Researcher: The binder covers a mostly helical face of a Crp/Fnr family transcriptional regulator from Bacteroidaceae, along with neighbouring loops and strands.

The target sequence is: MLRTNADFLSYMDALYARQRGKATILCRKFDKGEQLCTQGRRVHYIHVLRQGLVKAYHTEENAKEYILDFFGLGTVLGEEEVLAGRSLYLNTVEAMTAVDAYLVSVEHFHYLCDHDHVFCRLLLTEVSRRMADSTARASFYALYPIRYAFEKLLAAQARQNLELSKSDMASYLGIDIRSLNRLLKEHMNERKTP

The starting binder is: MSDDDDDEERRQLREIKELVEELYRQAKRYREVLEDQLRKARGSGGGNDEQERFIERQLRQADRFERIFERALERLERKLRR

Modelled complex:
């Protein structure tokens, strides 16, 4: 649900401090609603979150958006495209709060992957975690009715103190708003039934 | 001195390669699981289009993971040959 990576943030802080003004790693602020990455545009930077929350989503040809996940401190964005050898962002990343991020040029990102074994291990750990989470999420859809995934989402929101709009909930679950409204109504009725 | 640095560098590269090899195997298994799930979703009565589309999106991500690790292995293998 909400992903963070304190170890990666700590390492990025150290890299930023060591560059001594060479500006190979930039720091930038984004307002709520700003896009850090725009689907279909050329990848120039990998972002690493220093503060705030973002959502990553893909817009299909029918204009429907689906949310891949939510990201917070220390998570990296845009890396999957570059590591897979693609030149364009696959997803839009939008700020849900005020955001502060490191920006690493694609050229410098490749340099770090090739020459900094600590960076490489931290990055592989993050990609590995994403793969495991994707597997687990797909398994829920295969094994359980959508209502179970909805209930897990509500529990995760409460646990992580993350308030989502109905639109975001529907996009994350991959269902239309009518289906979500039905689930919400059923959930509220069940809680009221003695 | 330089030999010691080269040995440490090769050790680091071999350890990273072993990690990537395991992740590559996991990515292939993930794809296989998703392909099986998609067959089951398509074969079930009732036609759950939302479930099918969700699994298809996860398959695209599985393709990216597999590609990522494949490219990483190619790069590591080239480095170890040098």

How do they meet?

Modeller: The binder's first helix runs along the target from His117 to Ala142. Its second crosses target Val127 and Met131 and reaches Glu80, Leu83 and Ala84. Every structure and outcome here is computed by prediction, with nothing measured in an assay.

Researcher: Each step builds on the incumbent, the best design so far. What do R57A, R60T, F65Y and R75E do to the second helix?

Modeller: The design is predicted to bind far worse. The binder loses its salt bridges from Arg60 to target Glu60 and from Arg75 to target Asp114, and position 57 leaves target Tyr66. Tyr65 hydrogen-bonds to target Glu80 but gives up Arg130. Removing positive charge near acidic residues may be costly.

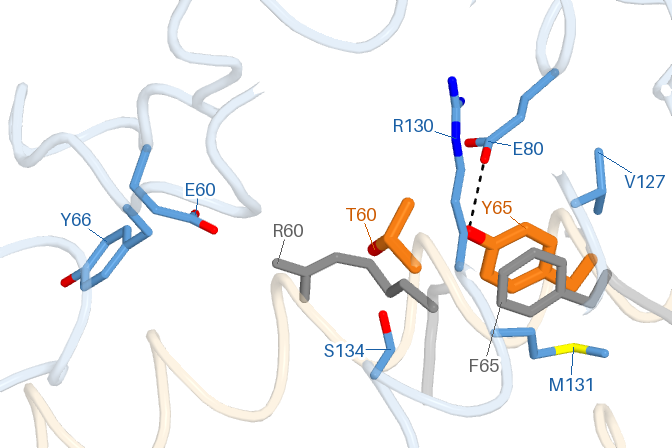
F65Y and R60T near target Glu60, Glu80 and Met131, with old side chains gray, new ones orange and target residues blue. These views use one predicted model apiece and draw its polar contacts as dashes; the text counts only contacts that most of the models share.

Researcher: What about E15L, Q26G, Q37E and R67F?

Modeller: They come out far behind in the prediction, with no reliable placement of the binder. Previously, binder Glu15 paired with target Arg121 and binder Arg67 touched target Ala84. Glycine can destabilize a helix, but there are no trustworthy new contacts to explain the result.

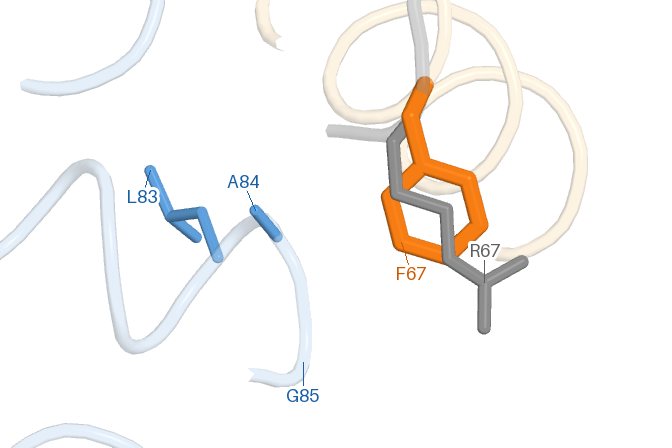
R67F beside target Leu83, Ala84 and Gly85.

Researcher: And Q51M, Q58S, R67M and I68M, all on the second helix?

Modeller: Predicted binding is far worse. Binder Met51 cannot make glutamine's hydrogen bond to the backbone of target Tyr141, and the short Ser58 only grazes target Ala138. The methionines at 67 and 68 keep their predecessors' partners, so contacts alone reveal little about those substitutions.

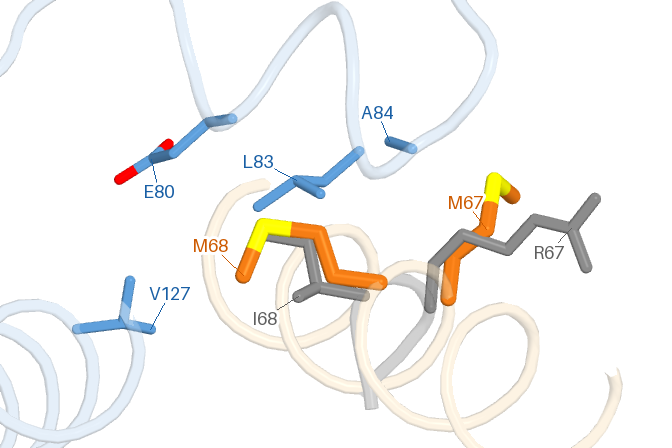
I68M and R67M near target Glu80, Leu83 and Ala84.

Researcher: How do I16V, Q61N, F69Y and R71K fare?

Modeller: They fall far behind in the prediction, and the binder sits differently. Its Phe69 lay against target Leu124, Val127 and Met131, whereas Tyr69 hydrogen-bonds to Ser134 and Thr135. Binder Val16 moves to target Tyr141, while Asn61 and Lys71 disengage. The added hydroxyl may suit the original greasy patch poorly.

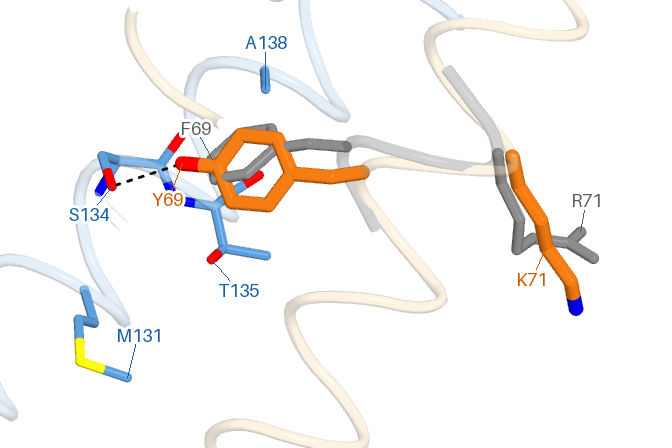
F69Y and R71K with target Met131, Ser134 and Thr135, the old binder laid onto the new pose.

Researcher: Suppose I16V comes with L23M, R67M and R75K.

Modeller: That design is predicted to bind far worse. Binder Ile16 touched target His117, Cys120 and Arg121, but the smaller valine reaches only Arg121. Binder Met23 loses target Leu124, although Lys75 preserves the bridge to target Asp114. Thinner packing along the first helix is a plausible cause.

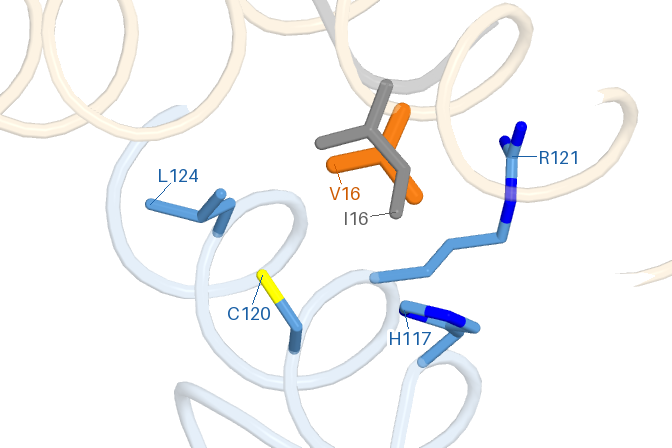
I16V near target His117, Cys120, Arg121 and Leu124.

Researcher: What happens with R60Y, R64N, R67F and R71I?

Modeller: The prediction puts them far behind. Binder Tyr60 trades the bridge to target Glu60 for contact with Leu90, and Asn64 leaves Leu90 for a hydrogen bond to target Arg86. Binder Phe67 and Ile71 both touch target Ala84, but isoleucine cannot supply Arg71's hydrogen bond to the Leu83 backbone. The lost polar links may matter.

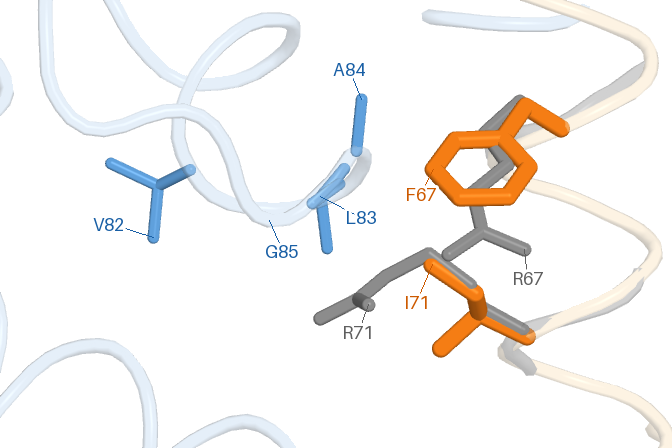
R71I and R67F beside target Leu83, Ala84 and Gly85.

Researcher: Next come E9V, A41V, I68V and R81A.

Modeller: Binding is predicted to be far worse. Binder Val9 loses glutamate's hydrogen bond to target His117, and Val68 keeps target Leu83 and Ala84 but falls short of Glu80. Binder positions 41 and 81 stay off the interface, though effects on folding remain possible.

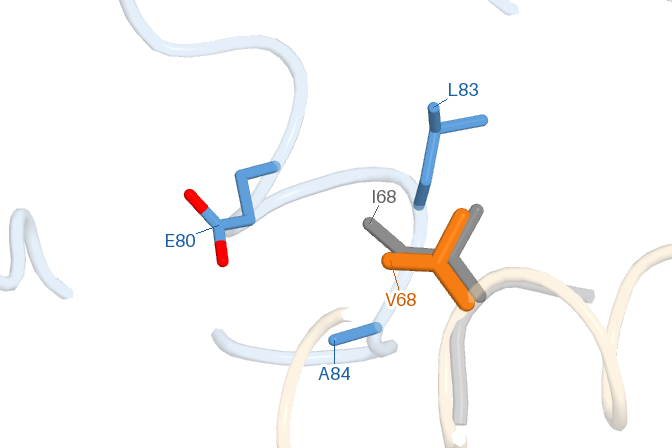
I68V near target Glu80, Leu83 and Ala84.

Researcher: And Q12W, L34I, R57M and K79S?

Modeller: They come out about level in the prediction, so the incumbent stays. Binder Trp12 gives up a hydrogen bond to target Arg121 but adds Cys120, and Met57 adds target Leu68. Binder Ser79 lets go of target Asp114, while Ile34 remains marginal. Gains and losses may cancel.

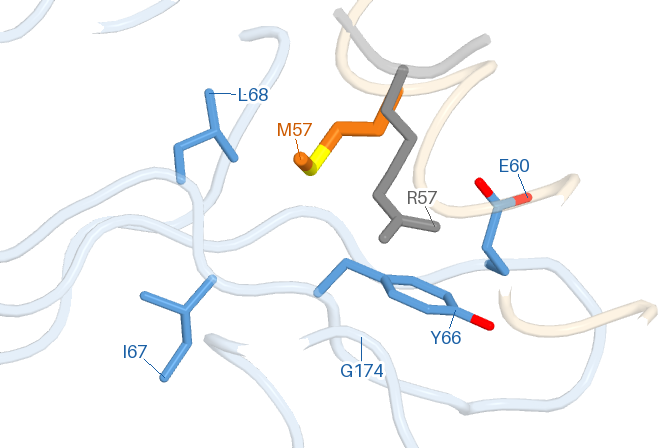
R57M near target Glu60, Tyr66 and Leu68.

Researcher: What of D6R, F54Q, Q61R and K79Q?

Modeller: This design is predicted to bind better and becomes the incumbent, carrying all four forward. Binder Arg61 exchanges a hydrogen bond to target Ser134 for a salt bridge with Glu80, despite the like charge of target Arg130 nearby. Binder Gln54 keeps target Tyr141 but loses Arg137 and Ala138, Gln79 retains the hydrogen bond to target Asp114's backbone, and Arg6 is off the interface. The new bridge may help, but its effect is not isolated.

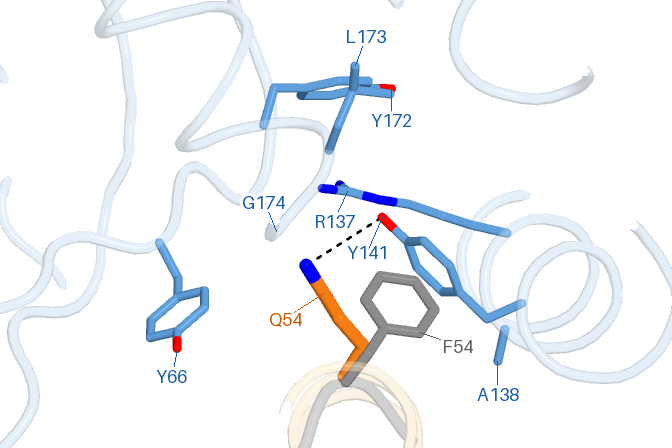
F54Q near target Arg137, Ala138 and Tyr141.

Researcher: From there, how do L19V, E50M, R71E and Q79T do?

Modeller: They land far behind in the prediction. Binder Met50 swaps a salt bridge with target Lys64 for broader packing, and Val19 still touches target Leu124. Binder Glu71 and Thr79 lose the hydrogen bonds to the backbones of target Leu83 and Asp114. Glutamate cannot donate to a carbonyl and threonine is short, which may loosen this end of the helix.

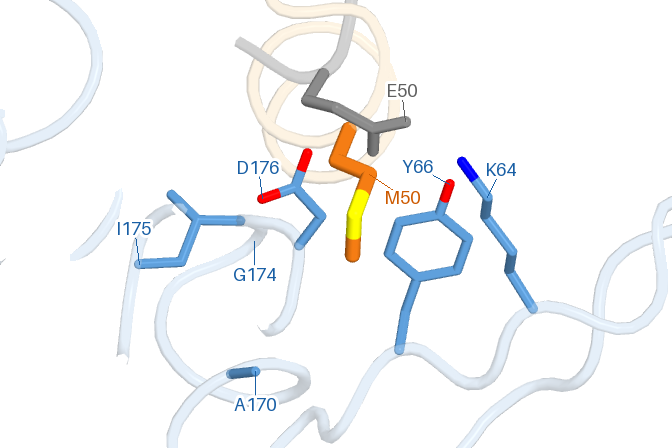
E50M near target Lys64, Tyr66, Gly174 and Ile175.

Researcher: What about Q12N, L13H, L23Y and I68D?

Modeller: Predicted binding is far worse, and the binder's position is too uncertain to read. Binder residues 12 and 13 had touched target His117, and Leu23 had touched target Leu124 and Ser128. Asp68 puts a negative charge where isoleucine met target Glu80, Leu83 and Ala84, making it a chemical suspect only.

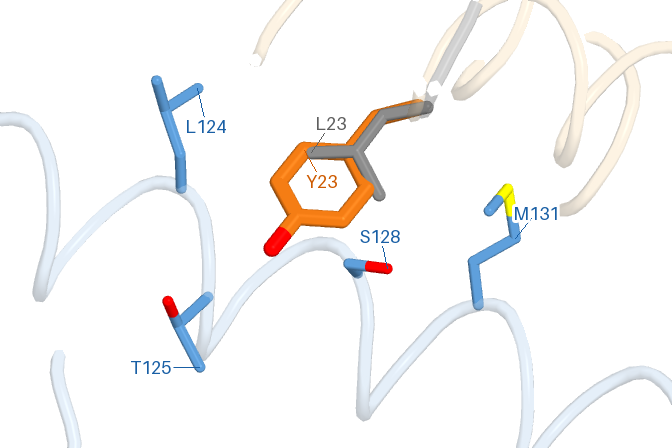
L23Y near target Leu124, Thr125 and Ser128.

Researcher: And E9L, Q26L, Q37M and E50L?

Modeller: The design is predicted to bind worse. Binder Leu9 and Met37 still touch target His117 and Ser139 respectively, but without the hydrogen bonds. Binder Leu50 trades the bridge to target Lys64 for Ile146 and Gly174, and Leu26 settles against target Met131. The added nonpolar contact apparently fails to compensate.

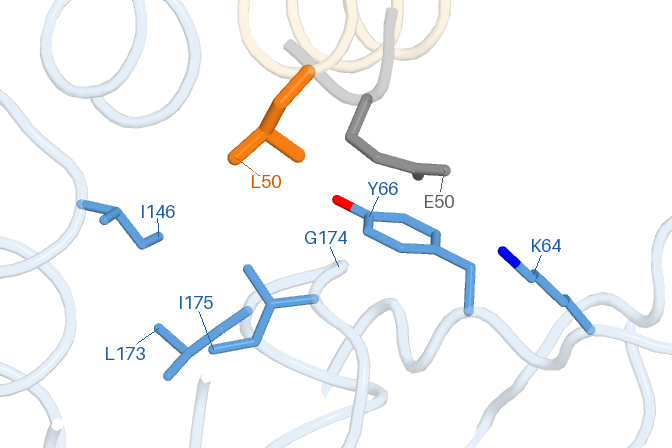
E50L near target Lys64, Ile146 and Gly174.

Researcher: Suppose L23Y comes with Y30F, Q58N and R64V.

Modeller: That comes out ahead in the prediction, and all four enter the incumbent. Binder Tyr23 leaves target Leu124, keeps Ser128 and hydrogen-bonds to Thr125, a polar partner leucine could not bond with. Binder Phe30 rests on target Ser134 and Thr135, Asn58 loses a hydrogen bond to Ser134, and Val64 keeps target Leu90 while dropping a bridge to Glu80. Credit cannot be divided, but L23Y's earlier setback evidently depended on its companions.

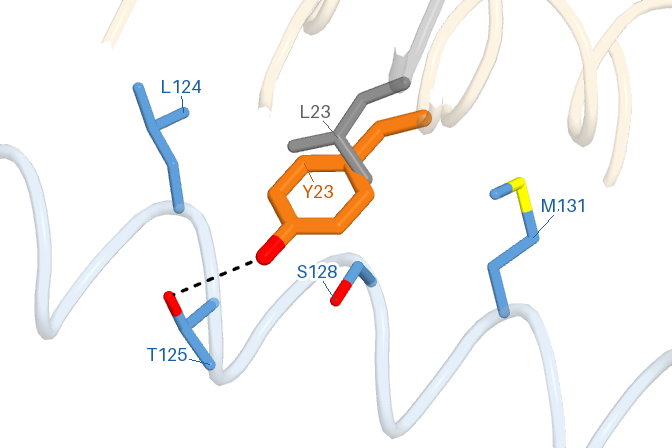
L23Y beside target Leu124, Thr125, Ser128 and Met131.

Researcher: How about F30L, N58S, V64F and I68T?

Modeller: They are predicted to bind far worse. Binder Phe64 spreads from target Leu90 onto Glu80, Glu81, Ala84 and Arg86, but Thr68 keeps only target Leu83, losing Glu80, Ala84 and Val127. Binder Leu30 loses target Ser134, Ser58 stays marginal, and Tyr23 leaves target Thr125. Extra bulk at 64 seemingly cannot offset these losses.

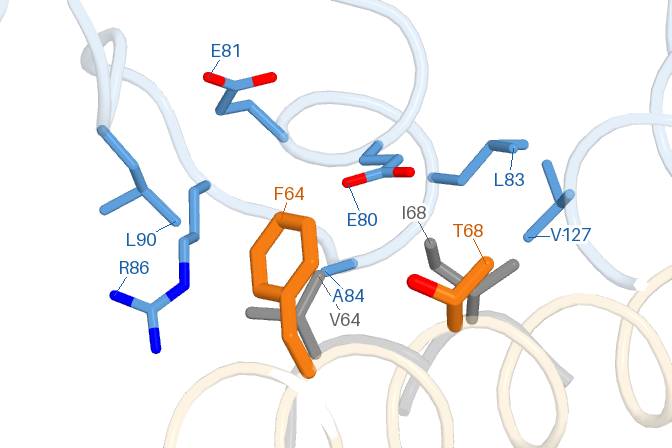
V64F and I68T near target Glu80, Leu83, Ala84 and Leu90.

Researcher: And E9F, L19V, Y23F and F65W?

Modeller: The prediction places them far behind. Binder Phe9 and Val19 lose target His117 and Arg121 respectively, and Phe23, lacking the hydroxyl, loses target Thr125. Binder Trp65 keeps target Met131 but shifts from Val127 and Arg130 to Ser134, perhaps because its larger ring fits poorly.

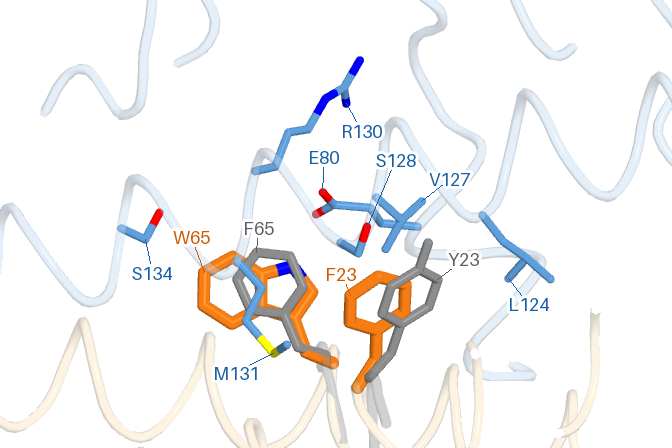
F65W and Y23F near target Val127, Ser128, Met131 and Ser134.

Researcher: Which design is best overall?

Modeller: The one carrying D6R, L23Y, Y30F, F54Q, Q58N, Q61R, R64V and K79Q. It has a confidently modelled interface and is predicted to bind better than the start.

Its sequence is: MSDDDRDEERRQLREIKELVEEYYRQAKRFREVLEDQLRKARGSGGGNDEQERQIERNLRRADVFERIFERALERLERQLRR

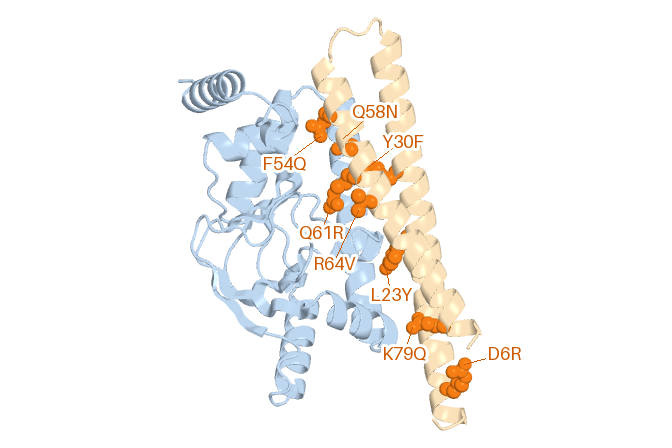
The final complex, with the target pale blue, the binder pale orange and side chains that differ from the start as orange spheres.

Researcher: What does this target want from a binder?

Modeller: The predictions favor a hydrophobic centre, with binder Phe65 and Phe69 against target Val127 and Met131, and Ile68 against target Leu83 and Ala84. Along the first helix they favor Ile16 by target His117 and Arg121, Glu9 hydrogen-bonding to His117, Glu15 pairing with Arg121, and Tyr23 reaching target Thr125.

Around the centre they favor long polar side chains: binder Arg60, Arg61 and Arg75 facing target Glu60, Glu80 and Asp114, and binder Arg71 and Gln79 bonding to the target's backbone.

They disfavor shrinking binder position 16, replacing Ile68 or Arg71, enlarging the rings at 65 and 69, and trading several polar links for nonpolar contact. Since substitutions always came in groups, these preferences remain inferences from the predictions.